Researcher: An isoleucine sits between a proline and an arginine on a target loop, with an acidic patch nearby. Our target is a response regulator receiver protein from Fulvivirga imtechensis.

Target sequence: MVTCLLVDDDPDDHEIFEIALHDLDEGHSCHVVSTGLDAISLLEEERSFTPEFIFIDVNMPYISGFDCLRQVKKIQRLDTVPVIMYSTSAAQKDISEARHLGASHYFVKPIRMSLLSETLARLLHKESLPFVIP

Starting minibinder: EEESEEEEEERERIEKIVDELRQKVRKLVWRREEGGDEGYEDLDEEFKYLKKELKNLKNYVKNLEGFEELYEEVEELLEVLEEV

Folding the sequences together gives this model.
Amino acid sequence: MVTCLLVDDDPDDHEIFEIALHDLDEGHSCHVVSTGLDAISLLEEERSFTPEFIFIDVNMPYISGFDCLRQVKKIQRLDTVPVIMYSTSAAQKDISEARHLGASHYFVKPIRMSLLSETLARLLHKESLPFVIP
Amino acid sequence: EEESEEEEEERERIEKIVDELRQKVRKLVWRREEGGDEGYEDLDEEFKYLKKELKNLKNYVKNLEGFEELYEEVEELLEVLEEV
């Protein structure tokens, strides 16, 4: 059983991610926040909350996913938690920025639900995956 | 080899459009997969519109030297819609 944090402002993507995670049928859970500011506030204020994986959308209001990533990487208790950028963008500029800021992977939002579920299973089982997950 | 400011601005503009269309394709495919046959009439108009947008973008990007990766992304998205 794994607890994920999803930082994404799109409620449809919340539902897609939760359904895909549930389809693994392994009892995993996801805590969802709609902004990077809410994510940082949660992680700093709820010190007992330690997700095993953090997924951050690149394009969000207020602060960007990259700003959120930068702040999350400053939280020492989360040093070993993989932070994964989760984006529709395949732009090399965004991929390079994520790598520079210390993301564990850059996961391009798959088109098919089945591919999302399959990839999440591999990530949560800690299988070796390339930095860019197309 | 080195892009002009004008080319970089154009690349960023097209990348943002592709990102938005990719998201629309993803959501439409998800709705089709969740809904089975129900609601096809509403989805059909959205599929038509999105296919039209992708075809127009494909033709536009085809004429841009150095944008081959973006052309391939647009083509992939269009192929997905034709399968669904």
């Amino acid at each position: 059983m794994v607890t994920c944090l999803l930082v994404d402002d799109d409620p449809d993507d919340h539902e897609i991610f939760e359904i895909a995670l549930h389809d693994l049928d392994e009892g995993h859970s996801c805590h969802v926040v709609s902004t990077g500011l809410d994510a940082i506030s949660l992680l700093e204020e709820e010190r007992s909350f330690t997700p095993e994986f953090i997924f951050i959308d690149v394009n969000m209001p207020y602060i960007s996913g990259f700003d959120c990533l930068r702040q999350v990487k400053k939280i020492q208790r989360l040093d070993t938690v993989p932070v994964i950028m989760y984006s529709t963008s395949a732009a090399q500029k965004d991929i390079s920025e994520a790598r520079h800021l210390g993301a564990s992977h850059y996961f391009v939002k798959p088109i098919r639900m089945s591919l999302l579920s399959e990839t999440l299973a591999r990530l949560l089982h800690k299988e070796s995956l390339p930095f860019v997950i197309p | 080899e080195e892009e002009s400011e004008e080319e970089e601005e154009e690349r960023e503009r097209i990348e943002k459009i592709v990102d938005e269309l990719r998201q629309k394709v993803r959501k439409l495919v998800w709705r089709r997969e969740e809904g089975g046959d129900e609601g096809y009439e509403d989805l059909d108009e959205e599929f038509k519109y999105l296919k039209k947008e992708l075809k127009n973008l494909k033709n536009y990007v085809k004429n841009l030297e150095g944008f081959e990766e973006l052309y391939e992304e647009v083509e992939e998205l269009l192929e997905v819609l034709e399968e669904v």

Modeller: That is the target's Ile111, which meets binder helices 1 and 3. Every structure and outcome here is computed, not measured.

Researcher: In helix 1, binder Glu15 grazes target Ala91, Arg26 pairs with target Asp13 and lies along Lys109 to Ile111, and Glu33 pairs with target Arg112. Do Glu15 to Val, Arg26 to Leu and Glu33 to Asp do anything to binding?

Modeller: Yes, they weaken predicted binding. No reliable complex emerges, perhaps because leucine cannot form a salt bridge and aspartate has less reach.

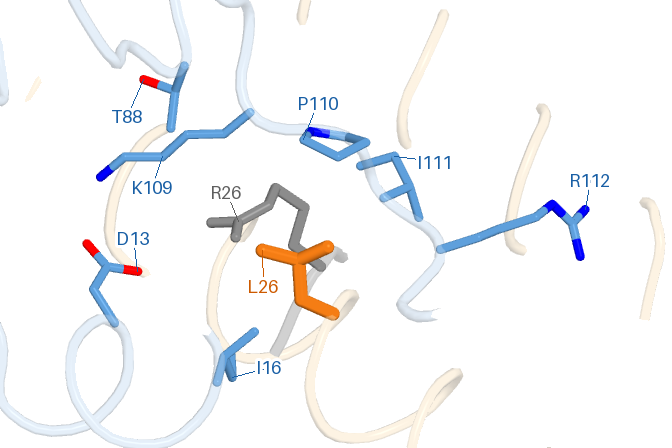
Arg26 to Leu near target Asp13 and Ile111, with the old side chain gray, the new orange and target residues blue. In every panel, a dashed line is a polar contact in that particular model; a bond that most other predictions lack is treated as absent in the text.

Researcher: Binder Gln23 hydrogen-bonds to target Asp10 and Asp13. Does Gln23 to Leu, with Glu15 to Asp, improve or worsen binding?

Modeller: It worsens it in the prediction, leaving placement uncertain. Leucine offers those carboxylates no hydrogen bonds, a plausible cost.

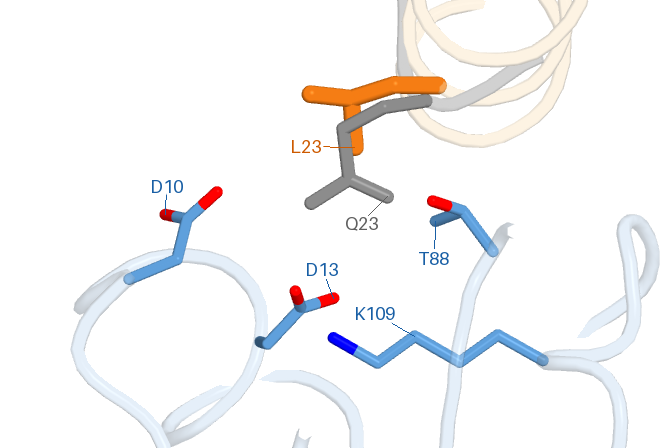
Gln23 to Leu beside target Asp10 and Asp13.

Researcher: Binder Val25 brushes target Ile111. In helix 3, Glu73 skims target Ala90 and Val80 contacts Ile111. Do Val25 to Leu, Glu73 to Arg and Val80 to Thr reduce binding?

Modeller: No, predicted binding increases, making this the template, our best so far. Leu25 and Thr80 rest against Ile111, and Arg73 against Ala90. Leucine's reach may help, though no replacement is isolated.

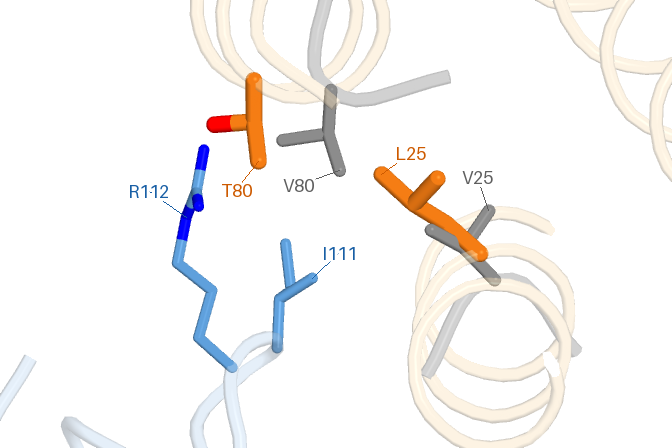
Val80 to Thr and Val25 to Leu near target Ile111 and Arg112.

Researcher: Binder Trp30 covers target Glu15, Ile16 and Met113, while loop residue Val84 grazes target Arg112. Do Trp30 to Phe and Val84 to Tyr make a better or worse binder?

Modeller: A better one, as modelled, and both carry forward. Phe30 also reaches target Ile19, and Tyr84 hydrogen-bonds to Arg112. Either the ring's fit on that hydrophobic patch or the added bond could be responsible.

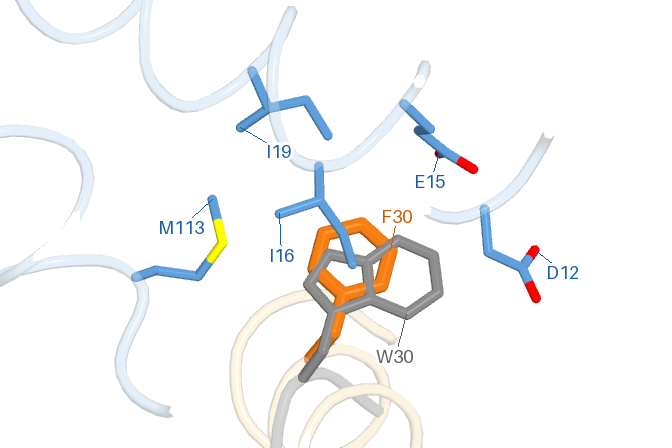
Trp30 to Phe among target Ile16, Ile19 and Met113.

Researcher: Binder Arg22 touches target Thr88 and Ile111 and hydrogen-bonds to Lys109's backbone, while Arg73 meets target Ala90. Are Arg22 to Leu and Arg73 to Lys an upgrade?

Modeller: No, a large predicted downgrade, with no dependable docking. Leucine's side chain cannot make that backbone bond, which may matter.

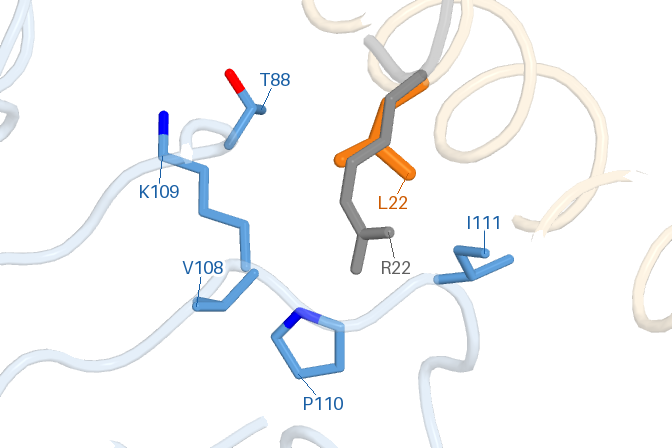
Arg22 to Leu near target Thr88, Lys109 and Ile111.

Researcher: Binder Leu25 contacts target Ile111, Phe30 covers the hydrophobic patch, and Glu83 pairs with target Arg112. Would Leu25 to Glu, Phe30 to Met and Glu83 to Arg bind better or worse than the template?

Modeller: Far worse, by prediction, and the complex is unresolved. A charge beside Ile111, a lost ring and arginine facing arginine could each hurt.

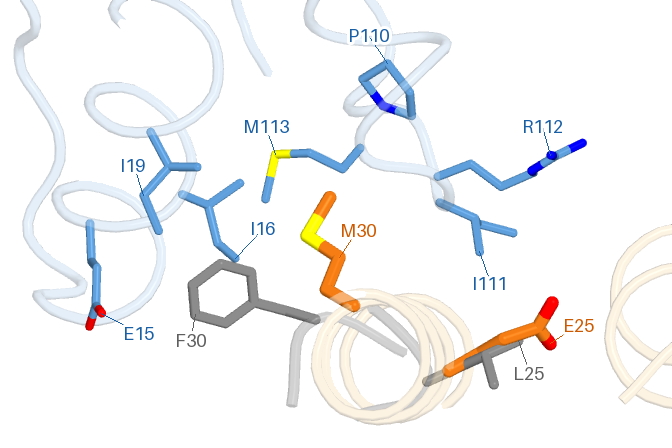
Phe30 to Met and Leu25 to Glu near target Ile16, Ile111 and Met113.

Researcher: Take binder Arg26 at target Asp13, Phe30 on the patch and Arg73 at target Ala90. Do Arg26 to Trp, Phe30 to Lys and Arg73 to Trp affect binding?

Modeller: Yes, they sharply weaken predicted binding, and no convincing arrangement appears. Lysine probably suits the hydrophobic patch poorly, and the tryptophans may crowd the interface.

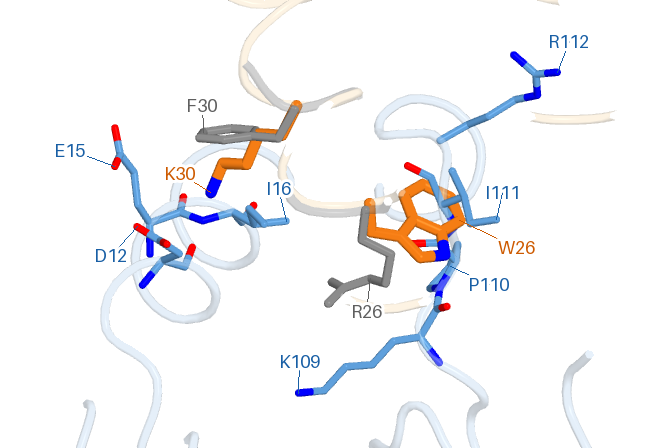
Arg26 to Trp and Phe30 to Lys, overlaid on the template's placement, near target Ile16 and Ile111.

Researcher: Binder Asp19 rests on target Ser89, and Arg26 hydrogen-bonds to target Pro110's backbone. Do Asp19 to Asn and Arg26 to Pro improve or worsen binding?

Modeller: They worsen it greatly in the model, which cannot place the binder confidently. Proline likely disrupts helix 1, obscuring asparagine's effect.

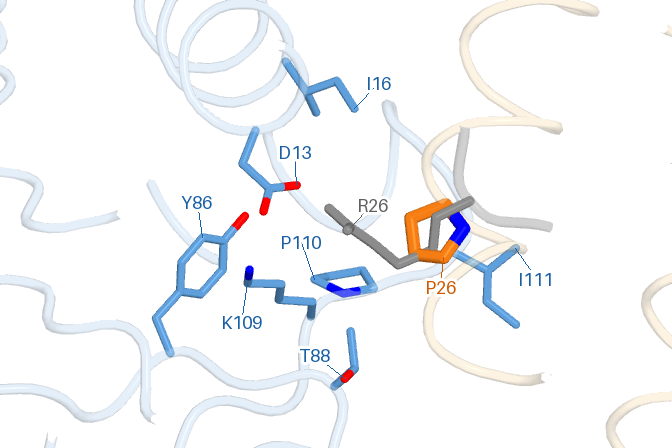
Arg26 to Pro near target Asp13 and Pro110.

Researcher: Binder Phe30 spans target Glu15, Ile16, Ile19 and Met113. Does Phe30 to Val reduce binding?

Modeller: Yes, it reduces predicted binding. Valine retains only Ile16 and Met113, apparently too small to cover the patch. Binder Arg73 gains a hydrogen bond to target Ala90's backbone without making up the difference.

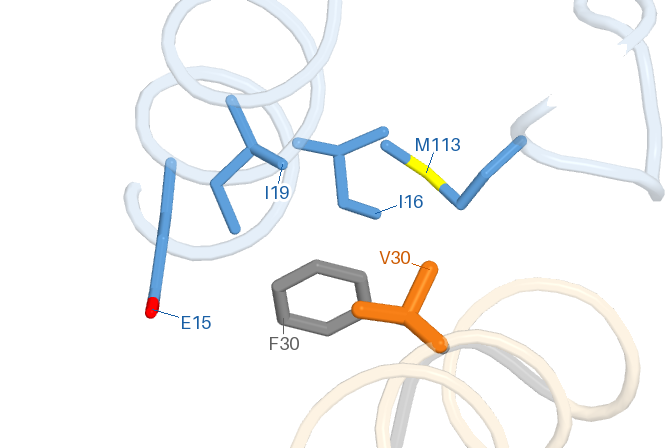
Phe30 to Val facing target Ile16, Ile19 and Met113.

Researcher: Binder Arg73 leans on target Ala90. Does Arg73 to Val make a better or worse binder?

Modeller: Neither; predicted binding stays comparable, and the template stands. Valine makes no lasting contact, suggesting this one is dispensable. Binder Arg22 leaves target Ile111 and shifts its backbone bond from Lys109 to Thr88.

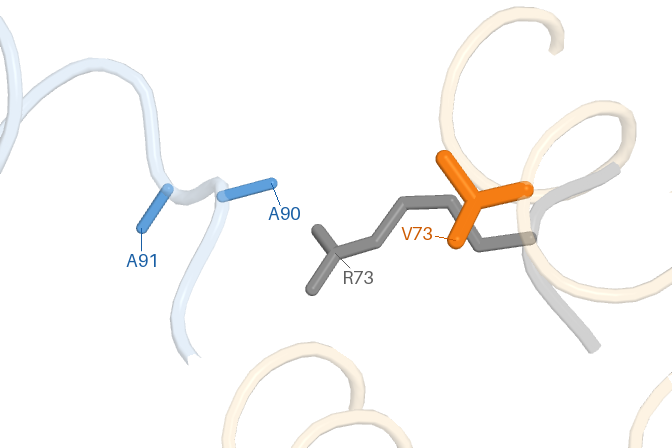
Arg73 to Val near target Ala90 and Ala91.

Researcher: Binder Arg26 pairs with target Asp13, Glu33 now bonds to target Met113's backbone, and Glu34 sits near target Asp23. Are Arg26 to Gly, Glu33 to Asn and Glu34 to Gln an upgrade?

Modeller: No, a steep predicted downgrade, without a trustworthy complex. Glycine removes packing and may loosen the helix, perhaps outweighing any relief of repulsion at Asp23.

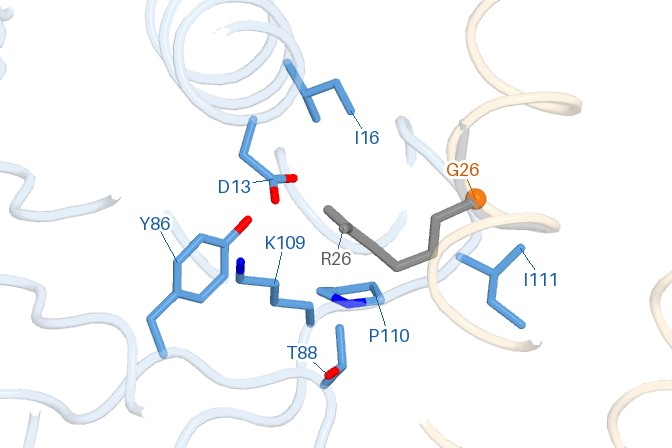
Arg26 to Gly, overlaid on the template's placement, near target Asp13 and Ile111.

Researcher: Binder Arg26 and Thr80 both touch target Ile111. Would Arg26 to Asp with Thr80 to Asp bind better or worse?

Modeller: Worse, the model suggests. The binder docks differently, and neither aspartate holds a contact. Repulsion from target Asp13 and charge beside Ile111 are plausible causes.

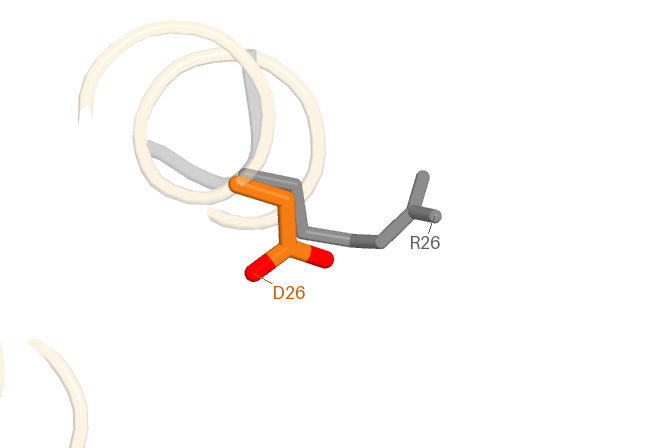
Arg26 to Asp, with the old binder overlaid on the new placement and no target residue close enough to draw.

Researcher: With binder Arg26 at target Asp13 and Phe30 on the patch, do Arg26 to Tyr and Phe30 to Trp change binding?

Modeller: Yes, predicted binding weakens. Tyr26 hydrogen-bonds to Asp13 and packs broadly, but Trp30 misses target Ile19, and binder Gln23 loses its bonds to target Asp10 and Asp13. The larger rings may disturb that polar network.

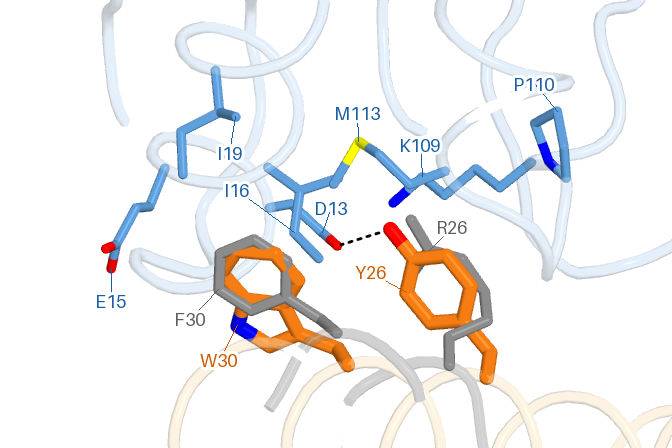
Arg26 to Tyr and Phe30 to Trp near target Asp13, Ile16 and Met113.

Researcher: Binder Asp19 lies against target Ser89. Does Asp19 to Ala improve or worsen binding?

Modeller: It greatly improves predicted binding and joins the template. Ala19 nestles against target Thr88 and Ser89, and binder Arg22 adds contact with target Val108. A small, helix-favoring residue probably fits closely without the cost of burying a charge.

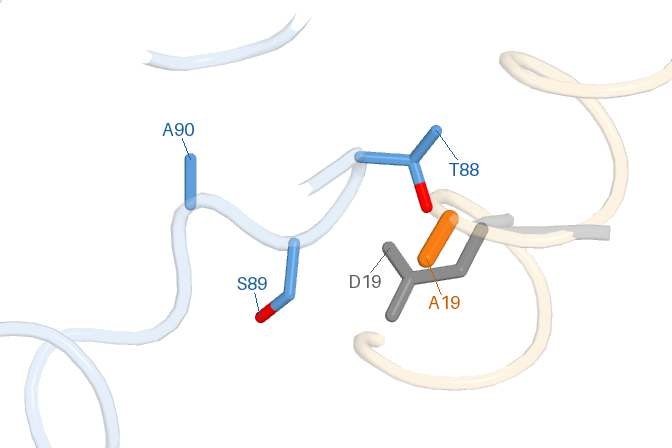
Asp19 to Ala beside target Thr88 and Ser89.

Researcher: Binder Leu25 contacts target Ile111, while Tyr84 now only brushes target Arg112. Do Leu25 to Arg and Tyr84 to Phe reduce binding?

Modeller: Yes, severely in the prediction, with no settled complex. As with glutamate here, charge beside Ile111 is a suspect, though neither replacement comes alone.

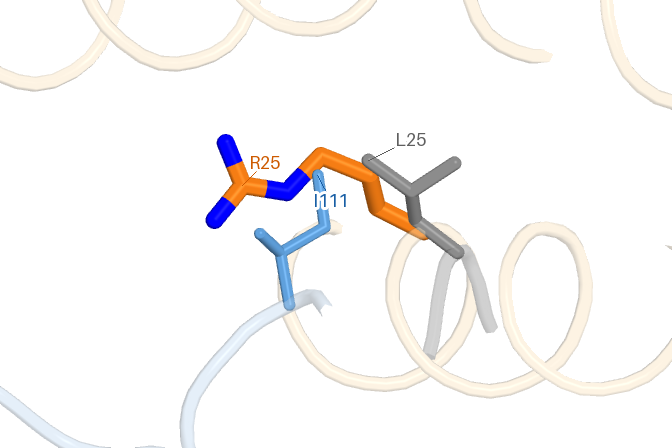
Leu25 to Arg beside target Ile111.

Researcher: Binder Arg26 still pairs with target Asp13, while Leu64 in a loop and Glu79 in helix 3 lack persistent target contacts. Do Arg26 to Ile, Leu64 to Lys and Glu79 to Lys make a better or worse binder?

Modeller: Neither; predicted binding is comparable, so the template stays. Ile26 contacts target Lys109 and Ile111, the lysines make no stable contact, and binder Ala19's backbone bonds to target Thr88. The salt bridge seems dispensable here, so its loss alone may not explain earlier setbacks.

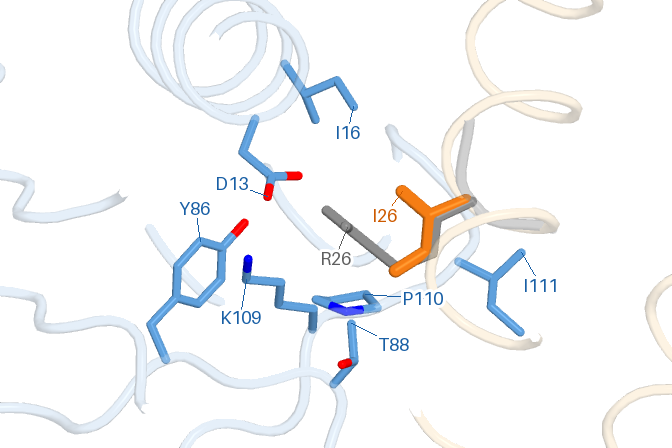
Arg26 to Ile near target Asp13, Lys109 and Ile111.

Researcher: Which design comes out best, and what does this target want?

Modeller: The template carrying Ala19, Leu25, Phe30, Arg73, Thr80 and Tyr84 has a confident modelled interface and is predicted to bind far better than the start.

Final sequence: EEESEEEEEERERIEKIVAELRQKLRKLVFRREEGGDEGYEDLDEEFKYLKKELKNLKNYVKNLEGFEELYERVEELLETLEEY

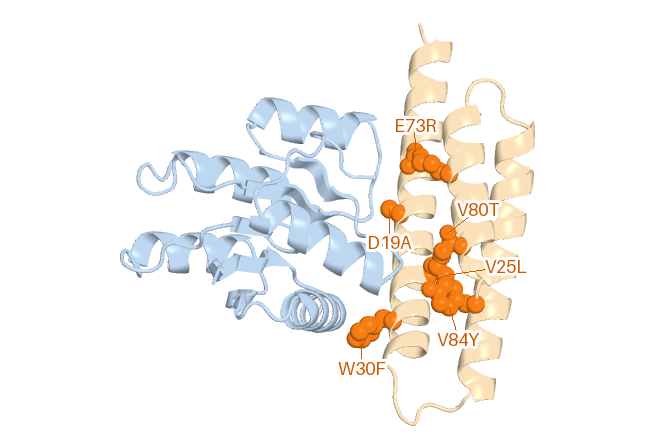
The final complex, with the target pale blue, the binder pale orange and side chains changed from the start as orange spheres.

The clearest predictions favor a small, uncharged residue at binder position 19, against target Thr88 and Ser89, and phenylalanine at 30, over target Ile16, Ile19 and Met113. Position 73 appears more forgiving.

With less certainty, they favor surrounding target Ile111 with uncharged binder Leu25, Val29 and Thr80. They also favor keeping binder Arg22 for the target backbone, Gln23 and Lys27 for the acidic patch, and Glu83 for target Arg112. Binder position 26 suits arginine, or isoleucine in the final setting. Avoid proline, glycine, aspartate or bulky rings there, charges at 25 or 80, and shrinking Phe30 to valine.